Side-chain requirements of a minibinder interface with FliN

The starting design is an 89-residue minibinder that lies against the flagellar motor switch protein FliN of Pseudomonadota, meeting it mainly through a helix, a strand and a C-terminal tail. Every structure and outcome below is a computed prediction, with no laboratory measurement behind it.

Target sequence: MSDEIDNTENSDASKPERAGSENLRVLENIEVQMTVEVGRSEITIRDLLRLSEGSVLELERLAGDPLDILVNGTMIAKGEVVMVGERFGIRFGEIVEPEKRVESI

Starting design: SRASRAAVELVVRMAAEQGRDIAEELIREAPRENDLDPARDRVRIDIAIDVDARGNAQVRVVLTDADAGPGDPPLGVGSEPFDDLYVVN

This is the structural model for those sequences.
Amino acid sequence: MSDEIDNTENSDASKPERAGSENLRVLENIEVQMTVEVGRSEITIRDLLRLSEGSVLELERLAGDPLDILVNGTMIAKGEVVMVGERFGIRFGEIVEPEKRVESI
Amino acid sequence: SRASRAAVELVVRMAAEQGRDIAEELIREAPRENDLDPARDRVRIDIAIDVDARGNAQVRVVLTDADAGPGDPPLGVGSEPFDDLYVVN
Repeated sequence: MSDEIDNTENSDASKPERAGSENLRVLENIEVQMTVEVGRSEITIRDLLRLSEGSVLELERLAGDPLDILVNGTMIAKGEVVMVGERFGIRFGEIVEPEKRVESI
Repeated sequence: SRASRAAVELVVRMAAEQGRDIAEELIREAPRENDLDPARDRVRIDIAIDVDARGNAQVRVVLTDADAGPGDPPLGVGSEPFDDLYVVN
């Protein structure tokens, strides 16, 4: 039994003094869920089940519109999509005022 | 920019295709107590991409009866990995 009080579990690891990996650690410790809204469609159940023949699910959005980014259901930014190598990336555009984000989270 | 808009539309198309498949599965797995009529009942399909703190993305679908009231629960919620997206600053 070598553990009396134990390991404090690095309780101070949440200080974000450097860029890069420490910022990611802080985000991992905060239960934040980011959501990118893609779109909405309304359709009969029968038509939905018949789409498997190459039909396209039409979304209620204008082509070219930026995507809305939400945290816990509150819109905080518009997102731009970029290519990074062979993958897509979402880059935050204009950020909603910080006090509203904190208040909404 | 034209490149950003084209990338947005490609991501939207990929997410919509995956979201369609999720919505179809949700319908097939719906409990019989929902008493759905495929020819008449309409559903609302809301498609989003959820990104966790590690940058892993999932397509999420919320399937709702189009005539549901504000307090009615959705018919189903499902998600699957979306491997082509991550967040950059």

The binder's first strand pairs, backbone to backbone, with FliN Met34 to Ile43. Its first helix crosses a largely hydrophobic surface running from FliN Val81 and Phe88 to FliN Leu48 and Leu49, while its tail hydrogen-bonds to the backbone of FliN Phe88 and Ile90. Target residues are marked as FliN throughout, and all others belong to the binder. Each variant is built on the current lead, the best design at that point.

1. The mutations p.Val43Trp + p.Ala53Tyr introduce aromatic rings. Val43, in the first strand, pairs with FliN Ile43 and rests against FliN Ile45, whereas loop residue Ala53 has no lasting contact. Against the current lead, the pair is predicted to lose on binding and is dropped. Trp43 additionally reaches FliN Leu48, and Tyr53 grazes FliN Val32. Ile27 also gains FliN Leu48, but Ala23 and Glu24 lose it, which suggests that the bulky indole crowds the neighbouring helix.

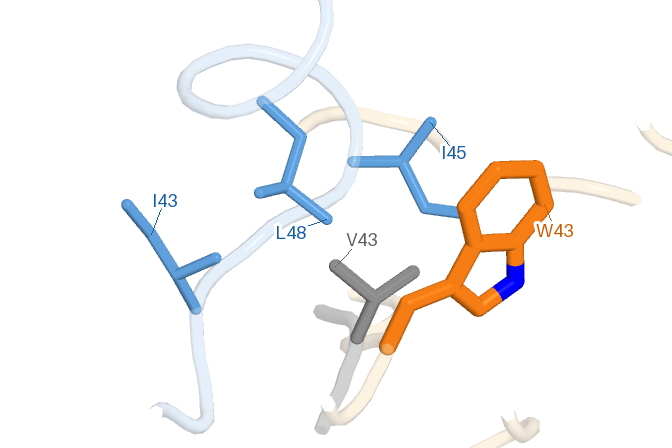
The p.Val43Trp site, with the old side chain in gray, the new one in orange, and FliN Ile43, Ile45 and Leu48 in blue. These views use one predicted model apiece and draw its polar contacts as dashes; the description keeps to bonds found in a majority of the models.

2. Both sites in p.Arg42Lys + p.Ile45Ser lie in the first strand, where Arg42 forms a salt bridge with FliN Glu42 and Ile45 nestles against FliN Leu48 and Leu57. The predicted effect is a greatly weakened interaction, and the lead stands. The variant cannot be placed reliably on the target, so its contacts are unknown. Since lysine keeps the charge while serine removes hydrophobic bulk, position 45 is the likelier cause, although it is not tested alone.

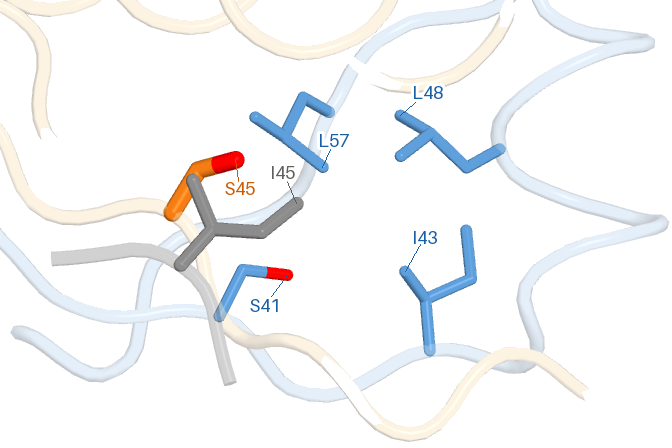
The p.Ile45Ser variant laid onto the earlier design's pose, beside FliN Ser41, Ile43, Leu48 and Leu57.

3. The pair p.Glu24Gln + p.Val87Tyr alters a helix residue lying on FliN Leu48 and Leu49 and a tail residue touching FliN Met34. Relative to the current lead, it is predicted to bind better, and both mutations are carried forward. Gln24 hydrogen-bonds to the backbone of FliN Leu48 and Leu51, while Tyr87 adds contact with FliN Phe92. An amide can donate hydrogen bonds to backbone carbonyls, as a carboxylate cannot, which may explain the gain, though either mutation could contribute.

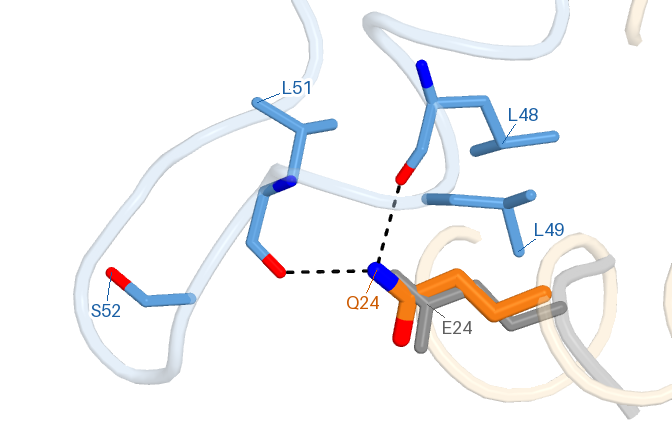
The p.Glu24Gln site beside FliN Leu48, Leu49, Leu51 and Ser52.

4. In p.Val8Thr + p.Asp84Pro, the outgoing helix valine touches FliN Leu67 and Val81, and the tail aspartate lies against FliN Phe88, sharing a backbone hydrogen bond with it. Against the current lead, this variant is expected to win on binding and takes its place. Thr8 keeps both contacts and hydrogen-bonds to the backbone of FliN Val81, which Ser4 ceases to do. Pro84 still touches FliN Phe88 but loses the backbone bond. Threonine may help by adding a hydroxyl to a valine-like shape, and proline by stiffening the tail.

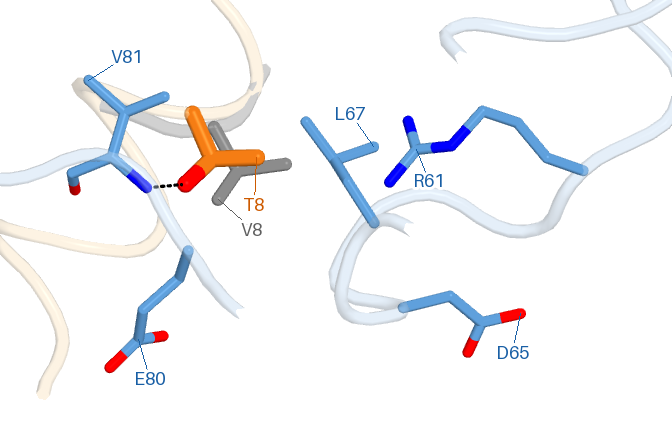
The p.Val8Thr site among FliN Arg61, Leu67, Glu80 and Val81.

5. Next comes p.Pro38Glu + p.Ile47Gln. Loop residue Pro38 lies against FliN Ile45 and Arg46, and strand residue Ile47 covers FliN Val38 while pairing with the backbone there. Together the mutations are predicted to weaken the interaction severely, and neither is kept. No dependable bound structure emerges. A polar amide may be poorly accommodated against the hydrophobic FliN Val38, but a contribution from Glu38 cannot be excluded.

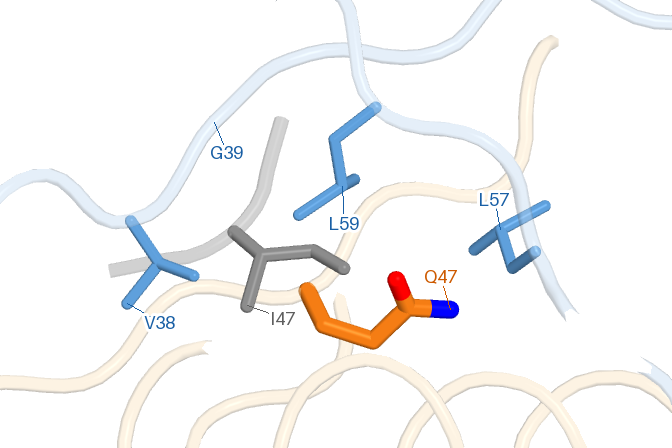
The p.Ile47Gln variant laid onto the earlier design's pose, near FliN Val38, Gly39, Leu57 and Leu59.

6. The helix carries both of p.Thr8Ser + p.Ala23Val, with Thr8 touching FliN Leu67 and Val81, and Ala23 touching FliN Leu48. Relative to the current lead, the variant is predicted to bind worse and is set aside. Ser8 retains the hydrogen bond to FliN Val81 but trades its hydrophobic contacts for FliN Glu80, and Val23 shifts to FliN Leu51. Threonine's methyl group may therefore matter, although the added bulk at position 23 could equally disturb how the helix sits.

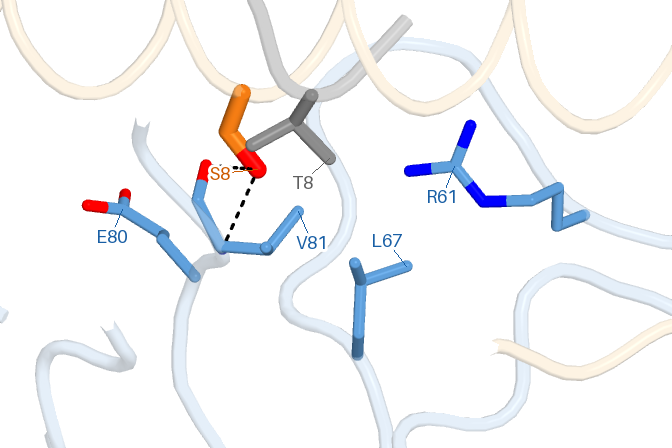
The p.Thr8Ser site among FliN Arg61, Leu67, Glu80 and Val81.

7. The tail mutations p.Asp83Pro + p.Tyr87Val replace residues that have no persistent target contact in the current lead, Tyr87 having lost its earlier partners. Against that lead, the pair comes out ahead on predicted binding, and both are adopted. Pro83 meets FliN Phe88, and the restored Val87 meets FliN Met34. In the helix, Ala7 gains FliN Val82 and Met83, and Leu10 regains FliN Phe88. Consecutive prolines may settle the tail around that aromatic ring, but the two mutations' effects cannot be separated.

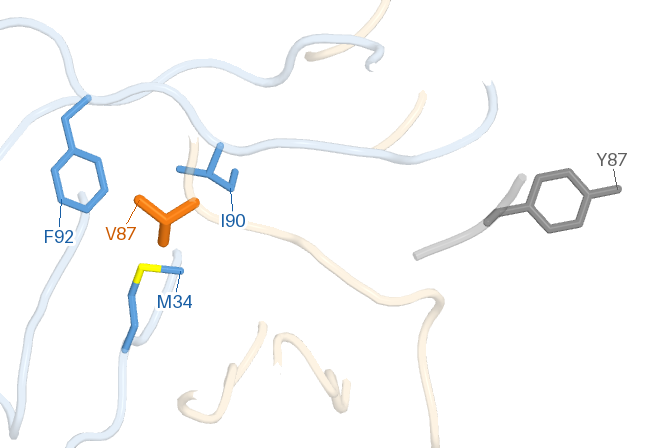
The p.Tyr87Val site, with the old binder laid onto the new pose, beside FliN Met34, Ile90 and Phe92.

8. With p.Ile47Val + p.Gly78Ser, the strand residue covering FliN Val38 is shortened, and a third-strand glycine with no regular contact gains a side chain. The pair is expected to leave the interaction essentially alone, so the lead is unchanged. Val47 preserves the side-chain contact and the backbone pairing, while Ser78 stays unengaged. A smaller branched hydrophobic residue apparently suffices at position 47.

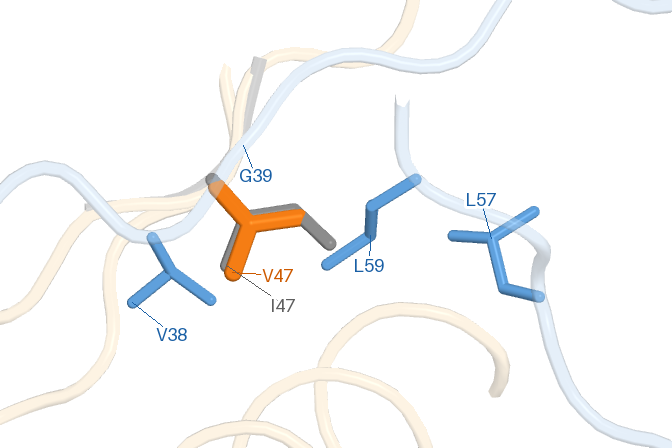
The p.Ile47Val site facing FliN Val38, Gly39, Leu57 and Leu59.

9. The variant p.Val43Leu + p.Ile49Val resizes two strand residues, which touch FliN Ile45 and Val38 respectively. Relative to the current lead, it is predicted to bind about the same and is not retained. Leu43 keeps valine's contacts, whereas Val49 no longer reaches FliN Val38 but still pairs with FliN Val36. Modest size changes seem tolerable here while the strands remain paired.

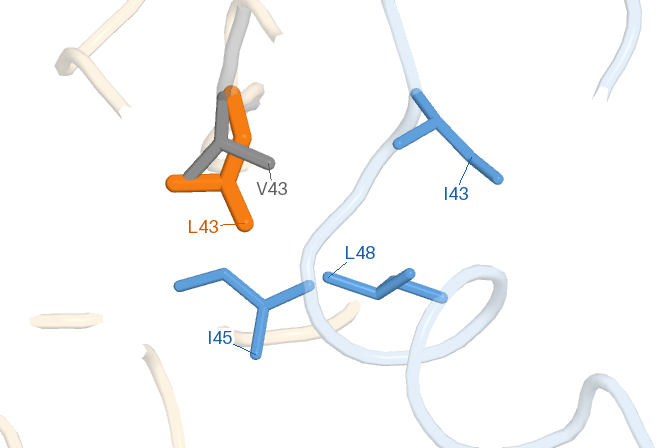
The p.Val43Leu site next to FliN Ile43, Ile45 and Leu48.

10. In p.Arg5Lys + p.Asp50Ile, the original helix arginine only brushes FliN Gly64, while the strand aspartate hydrogen-bonds to FliN Gln33 and Thr35. Against the current lead, the pair roughly ties on computed binding, and the lead stays. Lys5 remains peripheral, and Ile50 rests on the residues that aspartate bonded. Nonpolar contact from a side chain well suited to strands may offset the lost hydrogen bonds.

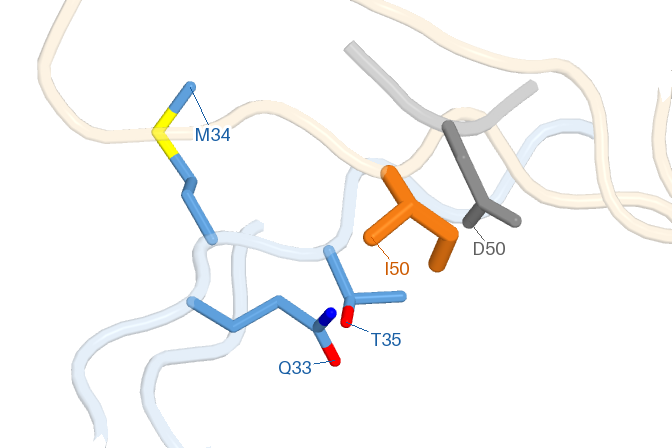
The p.Asp50Ile site opposite FliN Gln33, Met34 and Thr35.

11. The mutations p.Ala66Gly + p.Val87Arg affect a loop contact with FliN Glu42 and the tail contact with FliN Met34. The modelled interaction is about as strong as before, and neither is adopted. Gly66 scarcely reaches its partner, while Arg87 keeps FliN Met34 and hydrogen-bonds to the backbone of FliN Val32. Arginine's aliphatic stem plausibly stands in for valine, and the added bond brings no evident net benefit.

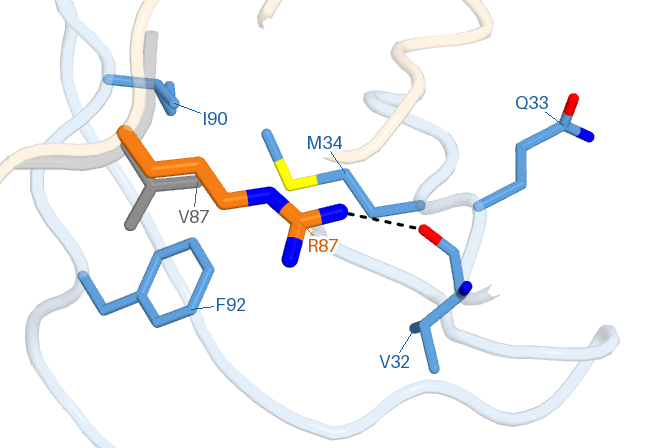
The p.Val87Arg site near FliN Val32, Met34, Ile90 and Phe92.

12. The pair p.Pro38Leu + p.Ile47Val changes the proline lying on FliN Ile45 and Arg46 and the isoleucine over FliN Val38. Relative to the current lead, it is expected to bind about as well and does not displace it. Leu38 no longer lies against FliN Arg46 but keeps the backbone bond to it, and Val47 preserves isoleucine's contacts. Proline thus appears dispensable, which adds to the suspicion that Gln47 harmed variant 5, without clearing Glu38.

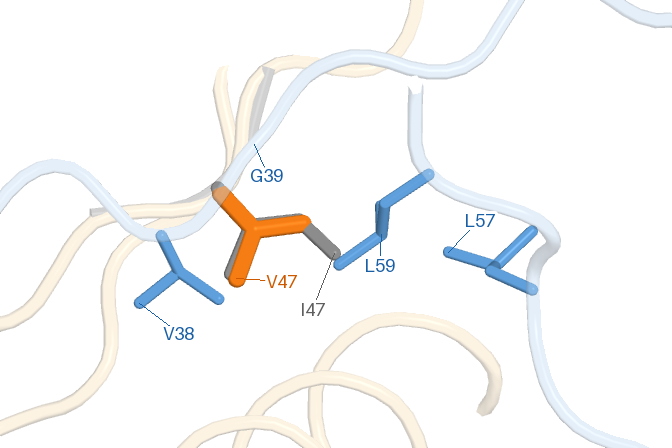
The p.Ile47Val mutation with FliN Val38, Gly39, Leu57 and Leu59.

13. In p.Pro38Asp + p.Val51Pro, the same loop proline is replaced along with a strand valine that pairs with and touches FliN Met34. Against the current lead, the variant draws roughly level on predicted binding and is not kept. Asp38 retains both contacts and forms backbone bonds with FliN Ile45 and Arg46. Pro51, which has no amide hydrogen, loses its pairing. The changes may cancel, or this end of the strand may contribute little.

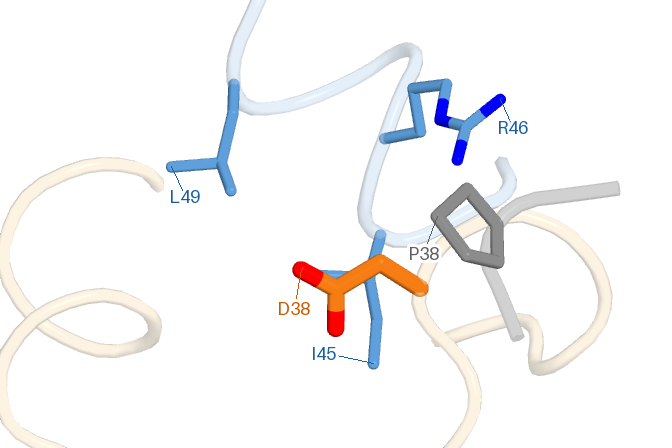
The p.Pro38Asp site beside FliN Ile45, Arg46 and Leu49.

14. The variant p.Leu10Ile + p.Asp52Gly alters a helix residue on FliN Phe88 and a strand residue that only skims FliN Val32. It is predicted to leave the interaction much as it was, and the lead holds. Ile10 still meets the aromatic ring, although Pro83 loses it, and Gly52 remains marginal. The exact side-chain shape at position 10 seems unimportant.

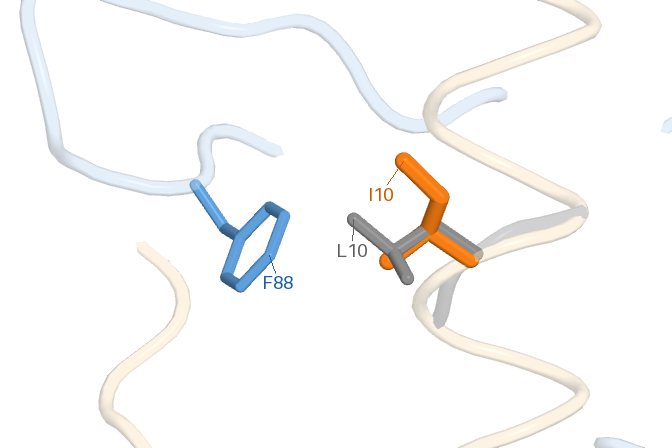
The p.Leu10Ile site with FliN Phe88.

15. The mutations p.Asp46Glu + p.Tyr86Val lengthen the strand acid that forms a salt bridge with FliN Arg40 and shrink the tail residue lying on FliN Arg87. Relative to the current lead, the pair is predicted to bind much the same and is not carried forward. Both side-chain interactions disappear, but Val86 keeps the backbone bonds to FliN Phe88 and Ile90. Position 86 may act mainly through its backbone, and the salt bridge appears to add little.

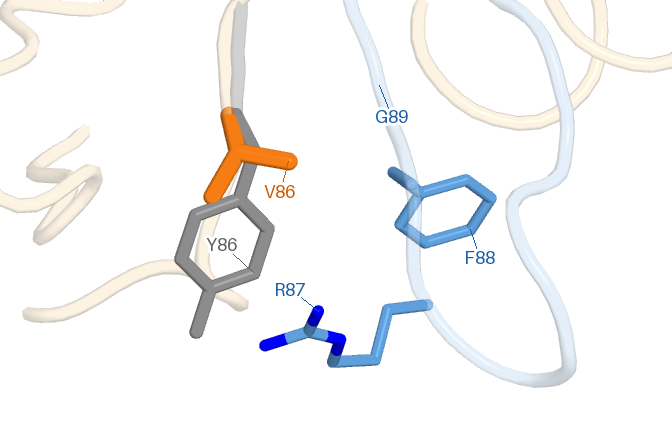
The p.Tyr86Val site alongside FliN Arg87, Phe88 and Gly89.

16. The combination p.Ile47Val + p.Tyr86Val trims the side chains touching FliN Val38 and Arg87. Against the current lead, it is expected to tie on binding, leaving the lead in place. Both valines maintain their backbone bonds, and Ala16 picks up FliN Leu59. The result is consistent with valine's general suitability for extended, paired backbone.

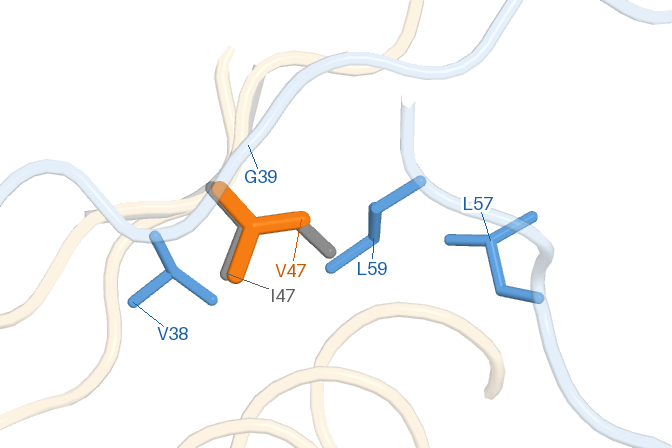
The p.Ile47Val position near FliN Val38, Gly39, Leu57 and Leu59.

17. In p.Leu10Ala + p.Ser79Val, the helix leucine on FliN Phe88 is truncated, and a third-strand serine without a stable contact becomes hydrophobic. The computed interaction is essentially unaltered, and neither mutation is kept. Neither new residue engages the target consistently. Other residues around FliN Phe88, such as Val11 and Met14, presumably make the leucine redundant.

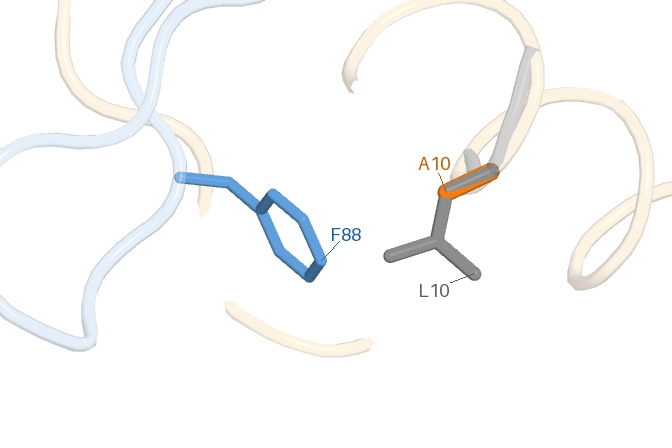
The p.Leu10Ala site with FliN Phe88.

The best design overall is variant 7, which is predicted to bind far better than the start and has a confidently modelled interface. It differs from the start by p.Val8Thr + p.Glu24Gln + p.Asp83Pro + p.Asp84Pro.

Final design: SRASRAATELVVRMAAEQGRDIAQELIREAPRENDLDPARDRVRIDIAIDVDARGNAQVRVVLTDADAGPGDPPLGVGSEPFPPLYVVN

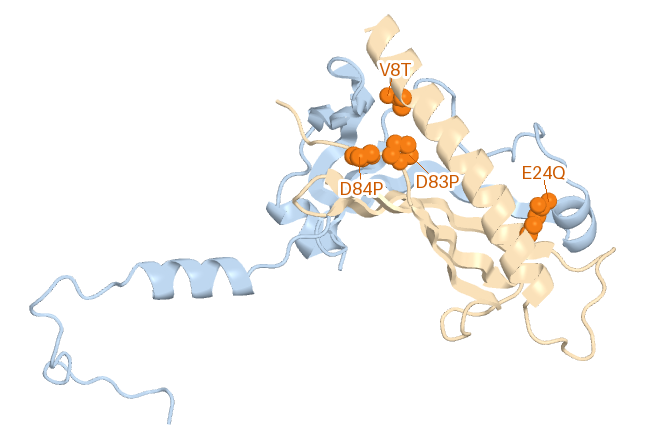
The final complex, with FliN in pale blue, the binder in pale orange, and side chains that differ from the start as orange spheres.

The predictions favor a binder that pairs its strand and tail with the FliN backbone and covers the adjoining hydrophobic surface. In the strand, this means valine or leucine at position 43, isoleucine at 45 against FliN Leu48 and Leu57, and isoleucine or valine at 47 over FliN Val38. In the helix, they favor Thr8 and Gln24, neutral side chains that combine nonpolar contact with hydrogen bonds to the target backbone. In the tail, they favor prolines over aspartates at 83 and 84, beside FliN Phe88. Positions 5, 10, 50 and 86 appear permissive.

The changes to avoid are chiefly polar residues at 45 and 47, followed by a bulky aromatic at 43 and the combination of Ser8 with Val23. Because every variant carries two mutations, these assignments to individual positions remain inferences.